# Designing a nanobody against CutA

The target is the divalent-cation tolerance protein CutA from Acidobacteriota.

Target sequence: MAELEPISLIVTSVGTETQAVEISEELVHRGLATCVNIVPCLRSIYRWKGKVCSDSEYLLLIKTRSALFQQVAEAIRELHSYELPEILEFSVTGAEENFHRWVVEMATGAFQTPDALEELPQYD

Starting nanobody, numbered sequentially rather than by an antibody scheme: QVQLVESGGGLVQPGGRLRLSCAASGFTDDIRTAQWYRQSPGTERELVAAIIVRSGLTDYGDSVKGRFTISRDNAKTTVYLEMNSLKPEDTATYYCSARDQGELYWGRGTQVTVSS

Structure prediction before any mutation:
Amino acid sequence: MAELEPISLIVTSVGTETQAVEISEELVHRGLATCVNIVPCLRSIYRWKGKVCSDSEYLLLIKTRSALFQQVAEAIRELHSYELPEILEFSVTGAEENFHRWVVEMATGAFQTPDALEELPQYD
Amino acid sequence: QVQLVESGGGLVQPGGRLRLSCAASGFTDDIRTAQWYRQSPGTERELVAAIIVRSGLTDYGDSVKGRFTISRDNAKTTVYLEMNSLKPEDTATYYCSARDQGELYWGRGTQVTVSS
């Protein structure tokens, strides 16, 4: 049985829905993530610069090849508005084989081409 | 080359209205997200508005909510900022930004001055 490349779940959180969608779309477009789930209604409680803070946020669950973690982290830092964004990697110790293959196949590390249906220009 | 060109700035009285345009050309990718930022001398750039082009989802800086509206044309090559009820504190250079192939591009900016 051939071993598939390791995959990871990467977690980050953001303060607005537009940032959540922007980061998700960029990661997928750049081939850095296969799938991103955006979970709304996150209540974050934390200490920052001597204060206990409470914010409403969005949680991003990013599925990709483990080899891409550093590129994902760099993209998130570039796109994220926070001084210190939460960026955590969790190794996936088991995944259904077809899903695992799909994650590996789609997380190419390269910019995605447009949808095939939209690649057929109808002009001269 | 990839270019973003802002236009529509000018001098306006308090309570007035302006419409900024950001024309995009030379992009390899369709624009997915576009933003307007502003900057006054001696300050950092401040996010004014953002739009997810495909869905029309928007967000605004607190100081402009209810007064400014970001939008785009159907061809998704021009992004607009409709500015109503302008105040002297809105005086700044306004910049649009968008990404192509992961690279962030900025326009040269258009000046908005709100003064009696």

Every structure and binding effect described here is a computed estimate, and none has been measured.

## Q101→T

What happens when the binder's Q101, in CDR3, becomes a shorter, branched threonine?

Prediction: The modelled interaction gets much weaker. Like the glutamine, T101 rests against the target's loop residue F111. Elsewhere, the binder's T33 and R99 gain a hydrogen bond and a salt bridge, respectively, to the target's E22, while its D29 loses a hydrogen bond to the target's H29. The mutation may shift the binder in a way that the new contacts cannot make up for.

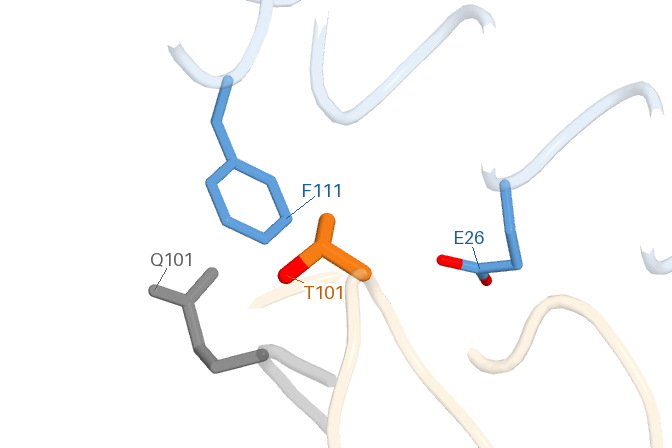
Q101→T near the target's E26 and F111, with the old binder laid onto the new pose; in all close-ups the old side chain is gray, the new one orange and target residues blue. Each close-up shows one of several predicted models, with close polar atoms joined by dashes; only those that persist from model to model count as bonds in the text.

## R99→M

Can an uncharged methionine replace the binder's R99 in CDR3?

Prediction: This candidate is a far poorer predicted binder, with no reliable placement on the target. R99 forms a salt bridge with the target's E78 and lies against E26, E78 and L79, all in helices. Methionine would remove a possible repulsion from the target's nearby R30, but the salt bridge it gives up probably matters more.

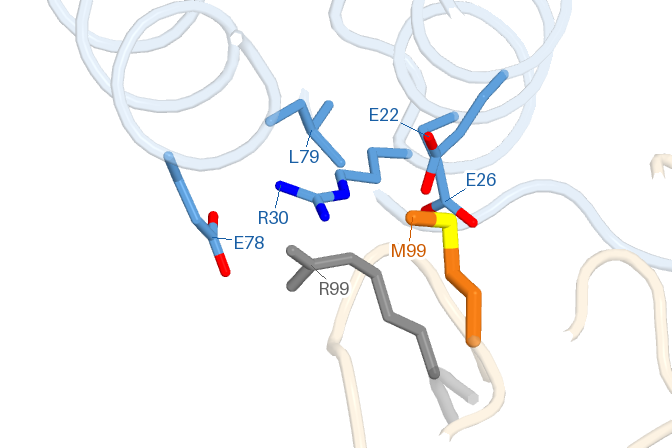
R99→M laid onto the earlier pose, with the target's E22, E26, R30, E78 and L79.

## G102→R

What does an arginine do in place of the binder's G102 in CDR3?

Prediction: The predicted effect is strongly negative, and the binder's position becomes uncertain. G102 only grazes the target's R30, E78 and F111. Glycine takes little room and allows backbone angles that other residues resist, so a side chain here may crowd the interface or distort the loop.

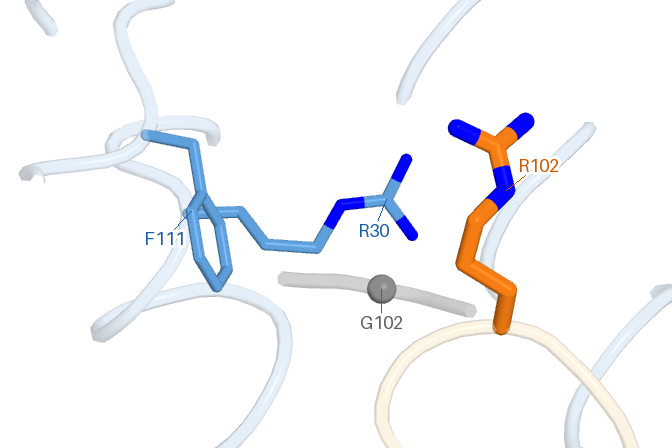
G102→R with the target's R30 and F111.

## D59→L

Does a hydrophobic leucine suit the place of the binder's D59 in CDR2?

Prediction: Leucine is predicted to destabilize the complex greatly, leaving no trustworthy binding arrangement. D59 sits against the target's T16, in a loop, and T18, in a helix. Both threonines carry hydroxyl groups, which plausibly make better neighbours for a small polar side chain than for a hydrophobic one.

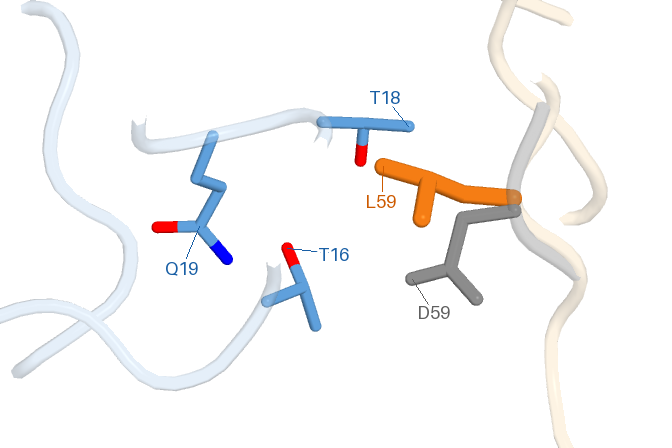
D59→L laid onto the earlier pose, with the target's T16, T18 and Q19.

## Q101→W

How does a large aromatic tryptophan fare at the binder's position 101?

Prediction: Predicted binding is reduced, though less than with threonine. W101 leaves the target's F111 and lies on the helical E25, E26 and H29. The binder gains a salt bridge from R32 to the target's E25, a hydrogen bond from T33 to E22, and packing of A50 on T18. However, its D29 and R32 both lose their hydrogen bonds to the target's H29, and R32 stops packing there. Both mutations at 101 disturb bonding to this histidine, which suggests that it matters.

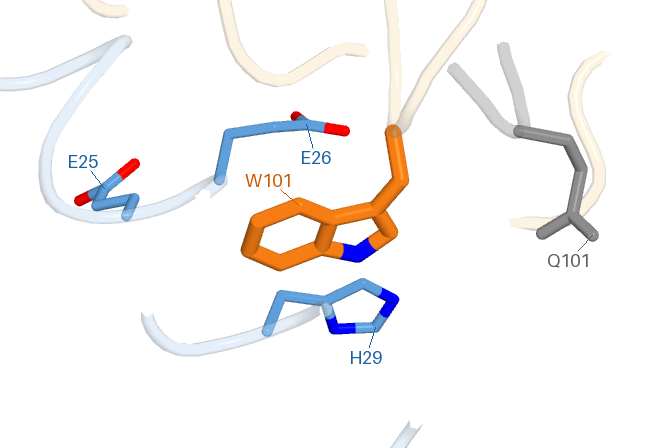
Q101→W with the target's E25, E26 and H29, the old binder laid onto the new pose.

## R32→K

Can lysine, which keeps the positive charge, stand in for the binder's R32 in CDR1?

Prediction: The modelled interaction weakens sharply, and no dependable pose emerges. R32 makes a salt bridge to the target's E26 while hydrogen bonding to H29 and lying against it. Arginine's flat guanidinium group can serve several partners at once, which lysine's single amino group probably cannot manage here.

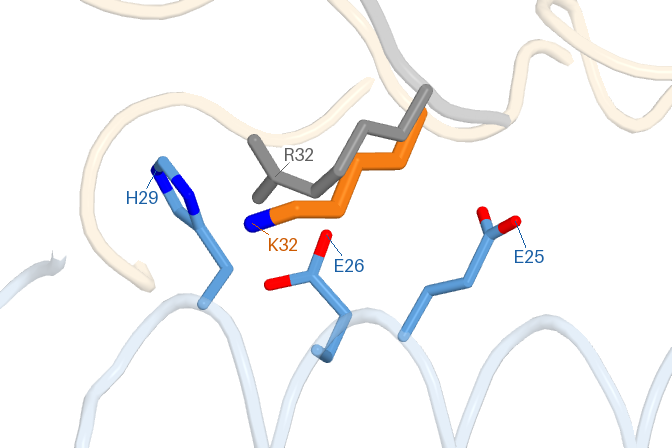
R32→K laid onto the earlier pose, with the target's E25, E26 and H29.

## R32→V

What if the binder's R32 becomes a compact, nonpolar valine?

Prediction: Predicted binding is greatly reduced, and the binder has no clear placement. Valine can make neither arginine's salt bridge to the target's E26 nor its hydrogen bond to H29. It is probably also too short to replace the packing against that histidine.

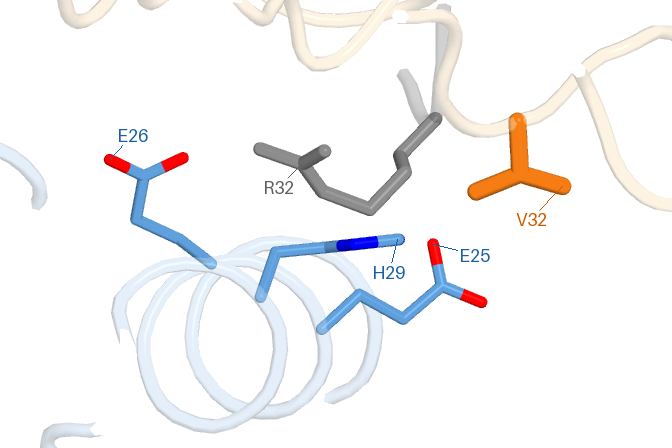
R32→V with the target's E25, E26 and H29.

## D29→A

What follows from trimming the binder's D29, in CDR1, to alanine?

Prediction: The result is a poorer predicted binder. D29 touches the target's H29 and hydrogen bonds to it, whereas A29 keeps no consistent contact with the target. Losing the carboxylate as a partner for the histidine is the likely cost.

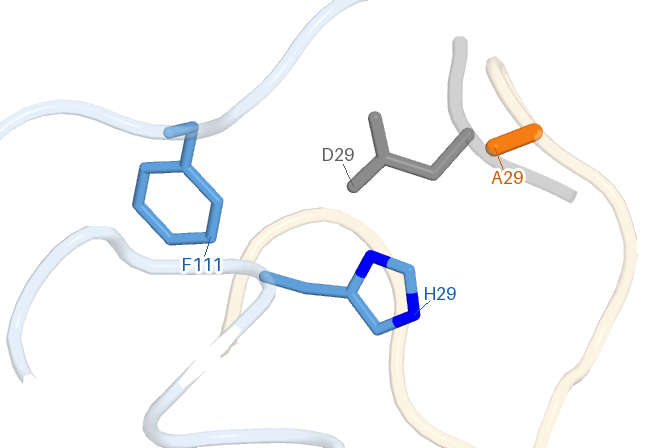
D29→A with the target's H29 and F111.

## D59→W

Would tryptophan's broad ring system serve in place of the binder's D59?

Prediction: The predicted effect is heavily negative, with no convincing pose. As with leucine, the aspartate beside the target's T16 and T18 gives way to a bulkier, more hydrophobic residue. Either the size or the lost carboxylate could be responsible, and these candidates do not separate the two.

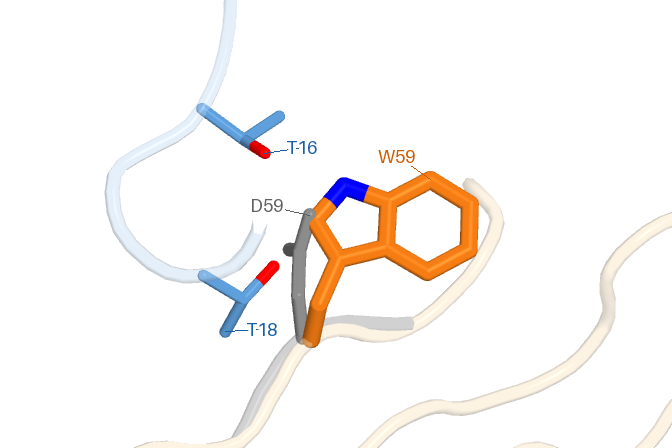
D59→W laid onto the earlier pose, with the target's T16 and T18.

## G102→S

Is there room for a small serine at the binder's G102?

Prediction: Serine is predicted to destabilize the complex severely, and the binding arrangement is left in doubt. The glycine makes only faint contact with the target's R30, E78 and F111, so lost contacts explain little. That even a small side chain fares badly points to tight space or a backbone shape that needs glycine.

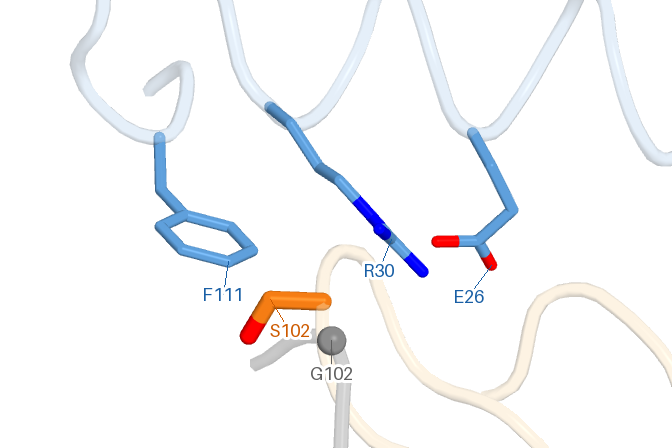
G102→S laid onto the earlier pose, with the target's E26, R30 and F111.

## D29→E

What happens when the binder's D29 is lengthened to glutamate?

Prediction: The modelled interaction gets stronger. E29 hydrogen bonds to the target's H29 and packs against it just as D29 does, so the contacts alone do not explain the gain. The extra methylene may let the carboxylate meet the histidine at a more comfortable distance or angle. This candidate becomes the best design so far, and the next mutations are made on it.

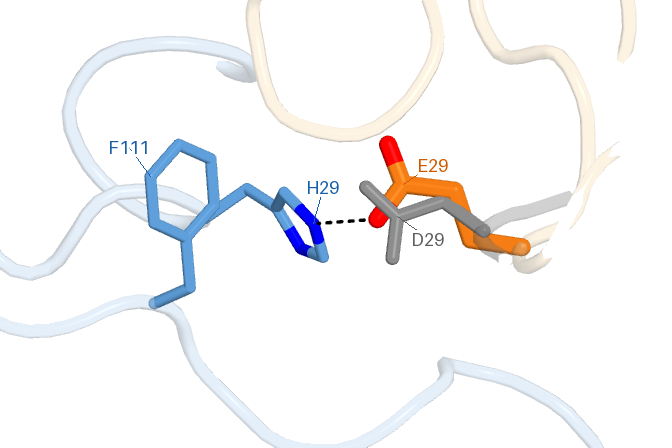
D29→E with the target's H29 and F111.

## E29→Y

Can an aromatic tyrosine take over from the binder's new E29?

Prediction: Compared with the best design so far, this is a much poorer predicted binder, and its position on the target is unresolved. Tyrosine could in principle stack on the target's H29 or hydrogen bond to it. Its bulky, neutral side chain nevertheless seems a poor substitute for glutamate's carboxylate.

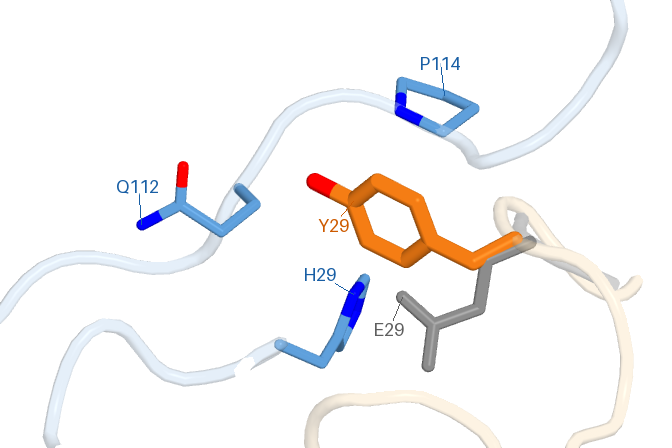
E29→Y laid onto the earlier pose, with the target's H29, Q112 and P114.

## T33→V

What is the effect of replacing the binder's T33, in CDR1, with the similarly shaped valine?

Prediction: Predicted binding falls steeply. V33 packs on the target's helical E22, as threonine does. The binder's I52 in CDR2 loses its contact with E22, while R99 gains a salt bridge to it. Exchanging a hydroxyl for a methyl beside this charged residue may be unfavorable, although the contacts do not fully account for so large a loss.

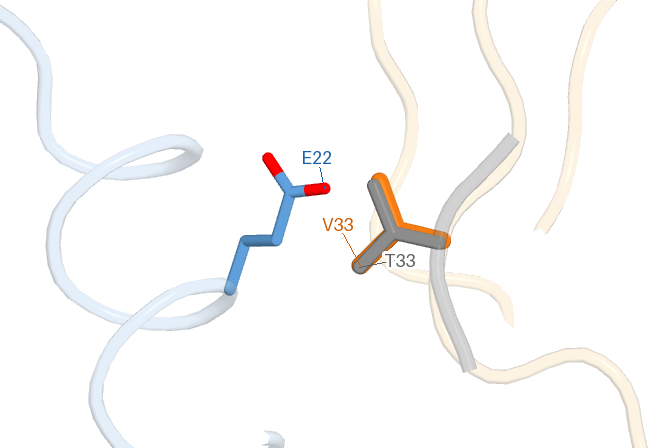
T33→V with the target's E22.

## E29→M

Does methionine, long and flexible like glutamate, work at the binder's position 29?

Prediction: The modelled interaction becomes far weaker, and the binder cannot be placed reliably. Methionine has the reach for the target's H29, but it is uncharged and a poor hydrogen-bond acceptor. Length alone is apparently not what makes glutamate useful.

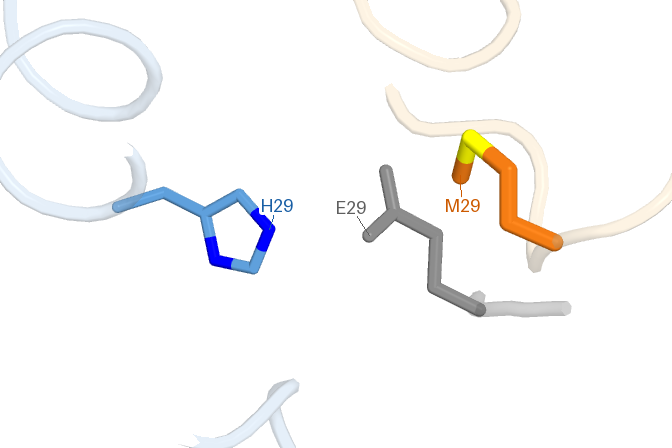
E29→M with the target's H29.

## E29→S

How does a short, polar serine compare with the binder's E29?

Prediction: The predicted effect is negative, and by a wide margin. Where E29 hydrogen bonds to the target's H29 and rests on it, S29 holds no lasting contact with the target. Taken together, the mutations here suggest that the position needs a carboxylate that reaches the histidine.

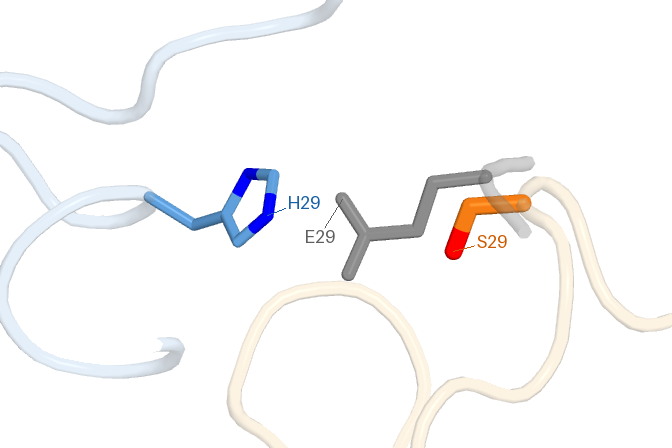
E29→S with the target's H29.

## G102→D

What does a negatively charged aspartate bring to the binder's position 102?

Prediction: Aspartate is predicted to destabilize the complex strongly, and no credible pose is found. In the best design so far, G102 just brushes the target's E26, R30, E78 and F111. An acid might pair with R30, but it would also sit near the glutamates. Since positive, neutral and negative replacements all fare badly, space or backbone shape is a likelier explanation than charge.

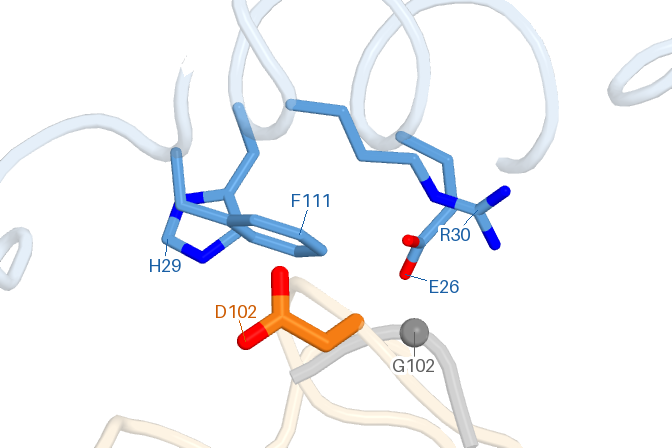
G102→D laid onto the earlier pose, with the target's E26, H29, R30 and F111.

## R32→H

Can histidine's flat, polar ring fill the role of the binder's R32?

Prediction: This candidate is a far poorer predicted binder, with an uncertain placement. Histidine is shorter than arginine and mostly uncharged at neutral pH, so it is unlikely to keep the salt bridge to the target's E26 while also bonding to H29. The position seems to need arginine's combination of reach, charge and hydrogen-bond donors.

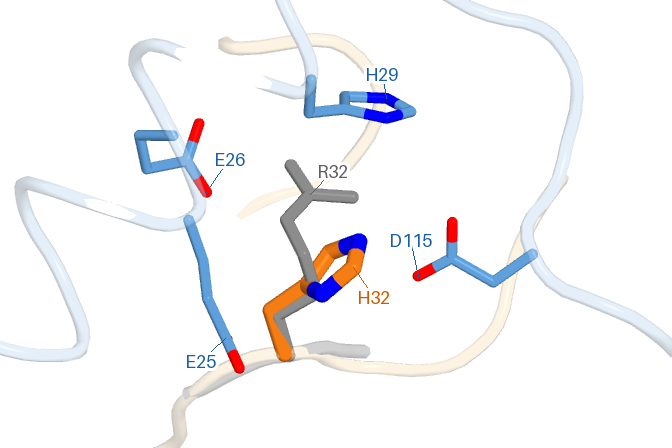
R32→H laid onto the earlier pose, with the target's E25, E26, H29 and D115.

## Q35→H

What happens when the binder's Q35, at the end of CDR1, becomes histidine?

Prediction: Predicted binding is improved. Q35 hydrogen bonds to the target's E22, whereas H35 makes only marginal contact with it, so the direct contacts do not explain the gain. The ring may help support the neighbouring loops, but that is speculation. The mutation is kept alongside D29→E.

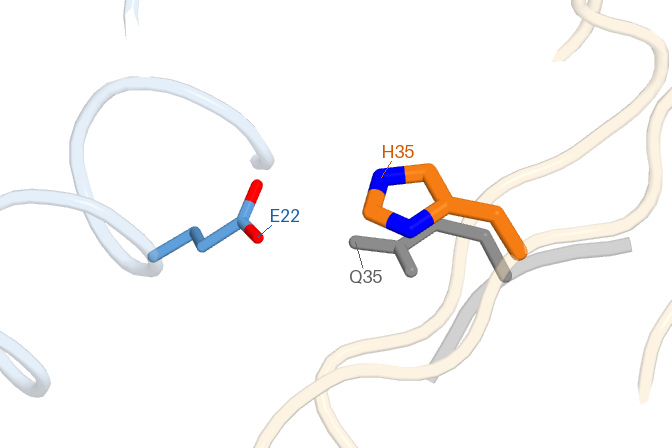
Q35→H with the target's E22.

## The resulting design

The best design overall carries D29→E and Q35→H. It is a better predicted binder than the starting nanobody, and its interface is modelled with confidence.

Final sequence: QVQLVESGGGLVQPGGRLRLSCAASGFTEDIRTAHWYRQSPGTERELVAAIIVRSGLTDYGDSVKGRFTISRDNAKTTVYLEMNSLKPEDTATYYCSARDQGELYWGRGTQVTVSS

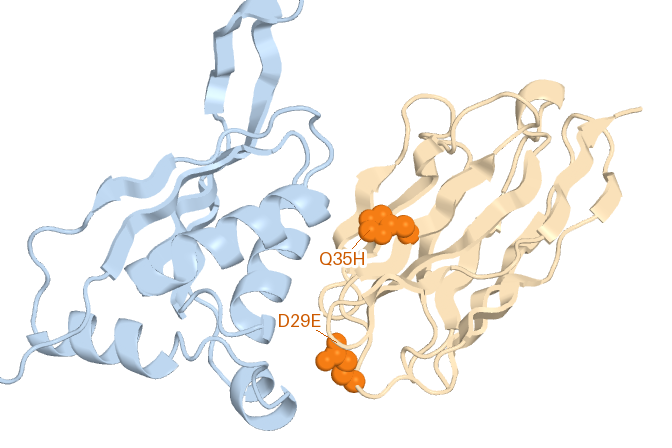
The whole final complex, with the target pale blue, the binder pale orange and the side chains that differ from the start as orange spheres.

## What this target wants from a binder

The predictions favor a binder that meets a largely helical, glutamate-rich surface with well-placed polar side chains. The target's H29 appears central. It is best served by a carboxylate at binder position 29, preferably glutamate, and by arginine at 32, which also forms a salt bridge with the target's E26. Arginine is favored over methionine at binder position 99, where it pairs with the target's E78 and rests on L79.

Threonine is preferred to valine at binder position 33, beside the target's E22, and histidine to glutamine at 35. The binder's D59 lies against the target's T16 and T18, and in the final model it hydrogen bonds to both the side chain and backbone of T18. The binder's I52 covers the target's T18, V21 and E22, and its L57 covers E17 and T18, though no alternatives to either were tried.

The predictions argue against bulky hydrophobic residues at binder position 59, neutral ones at 29, and even the conservative lysine at 32. In CDR3, they favor keeping Q101 and the side-chain-free G102. New contacts elsewhere are no guarantee of better predicted binding, particularly when they come at the expense of hydrogen bonds to the target's H29.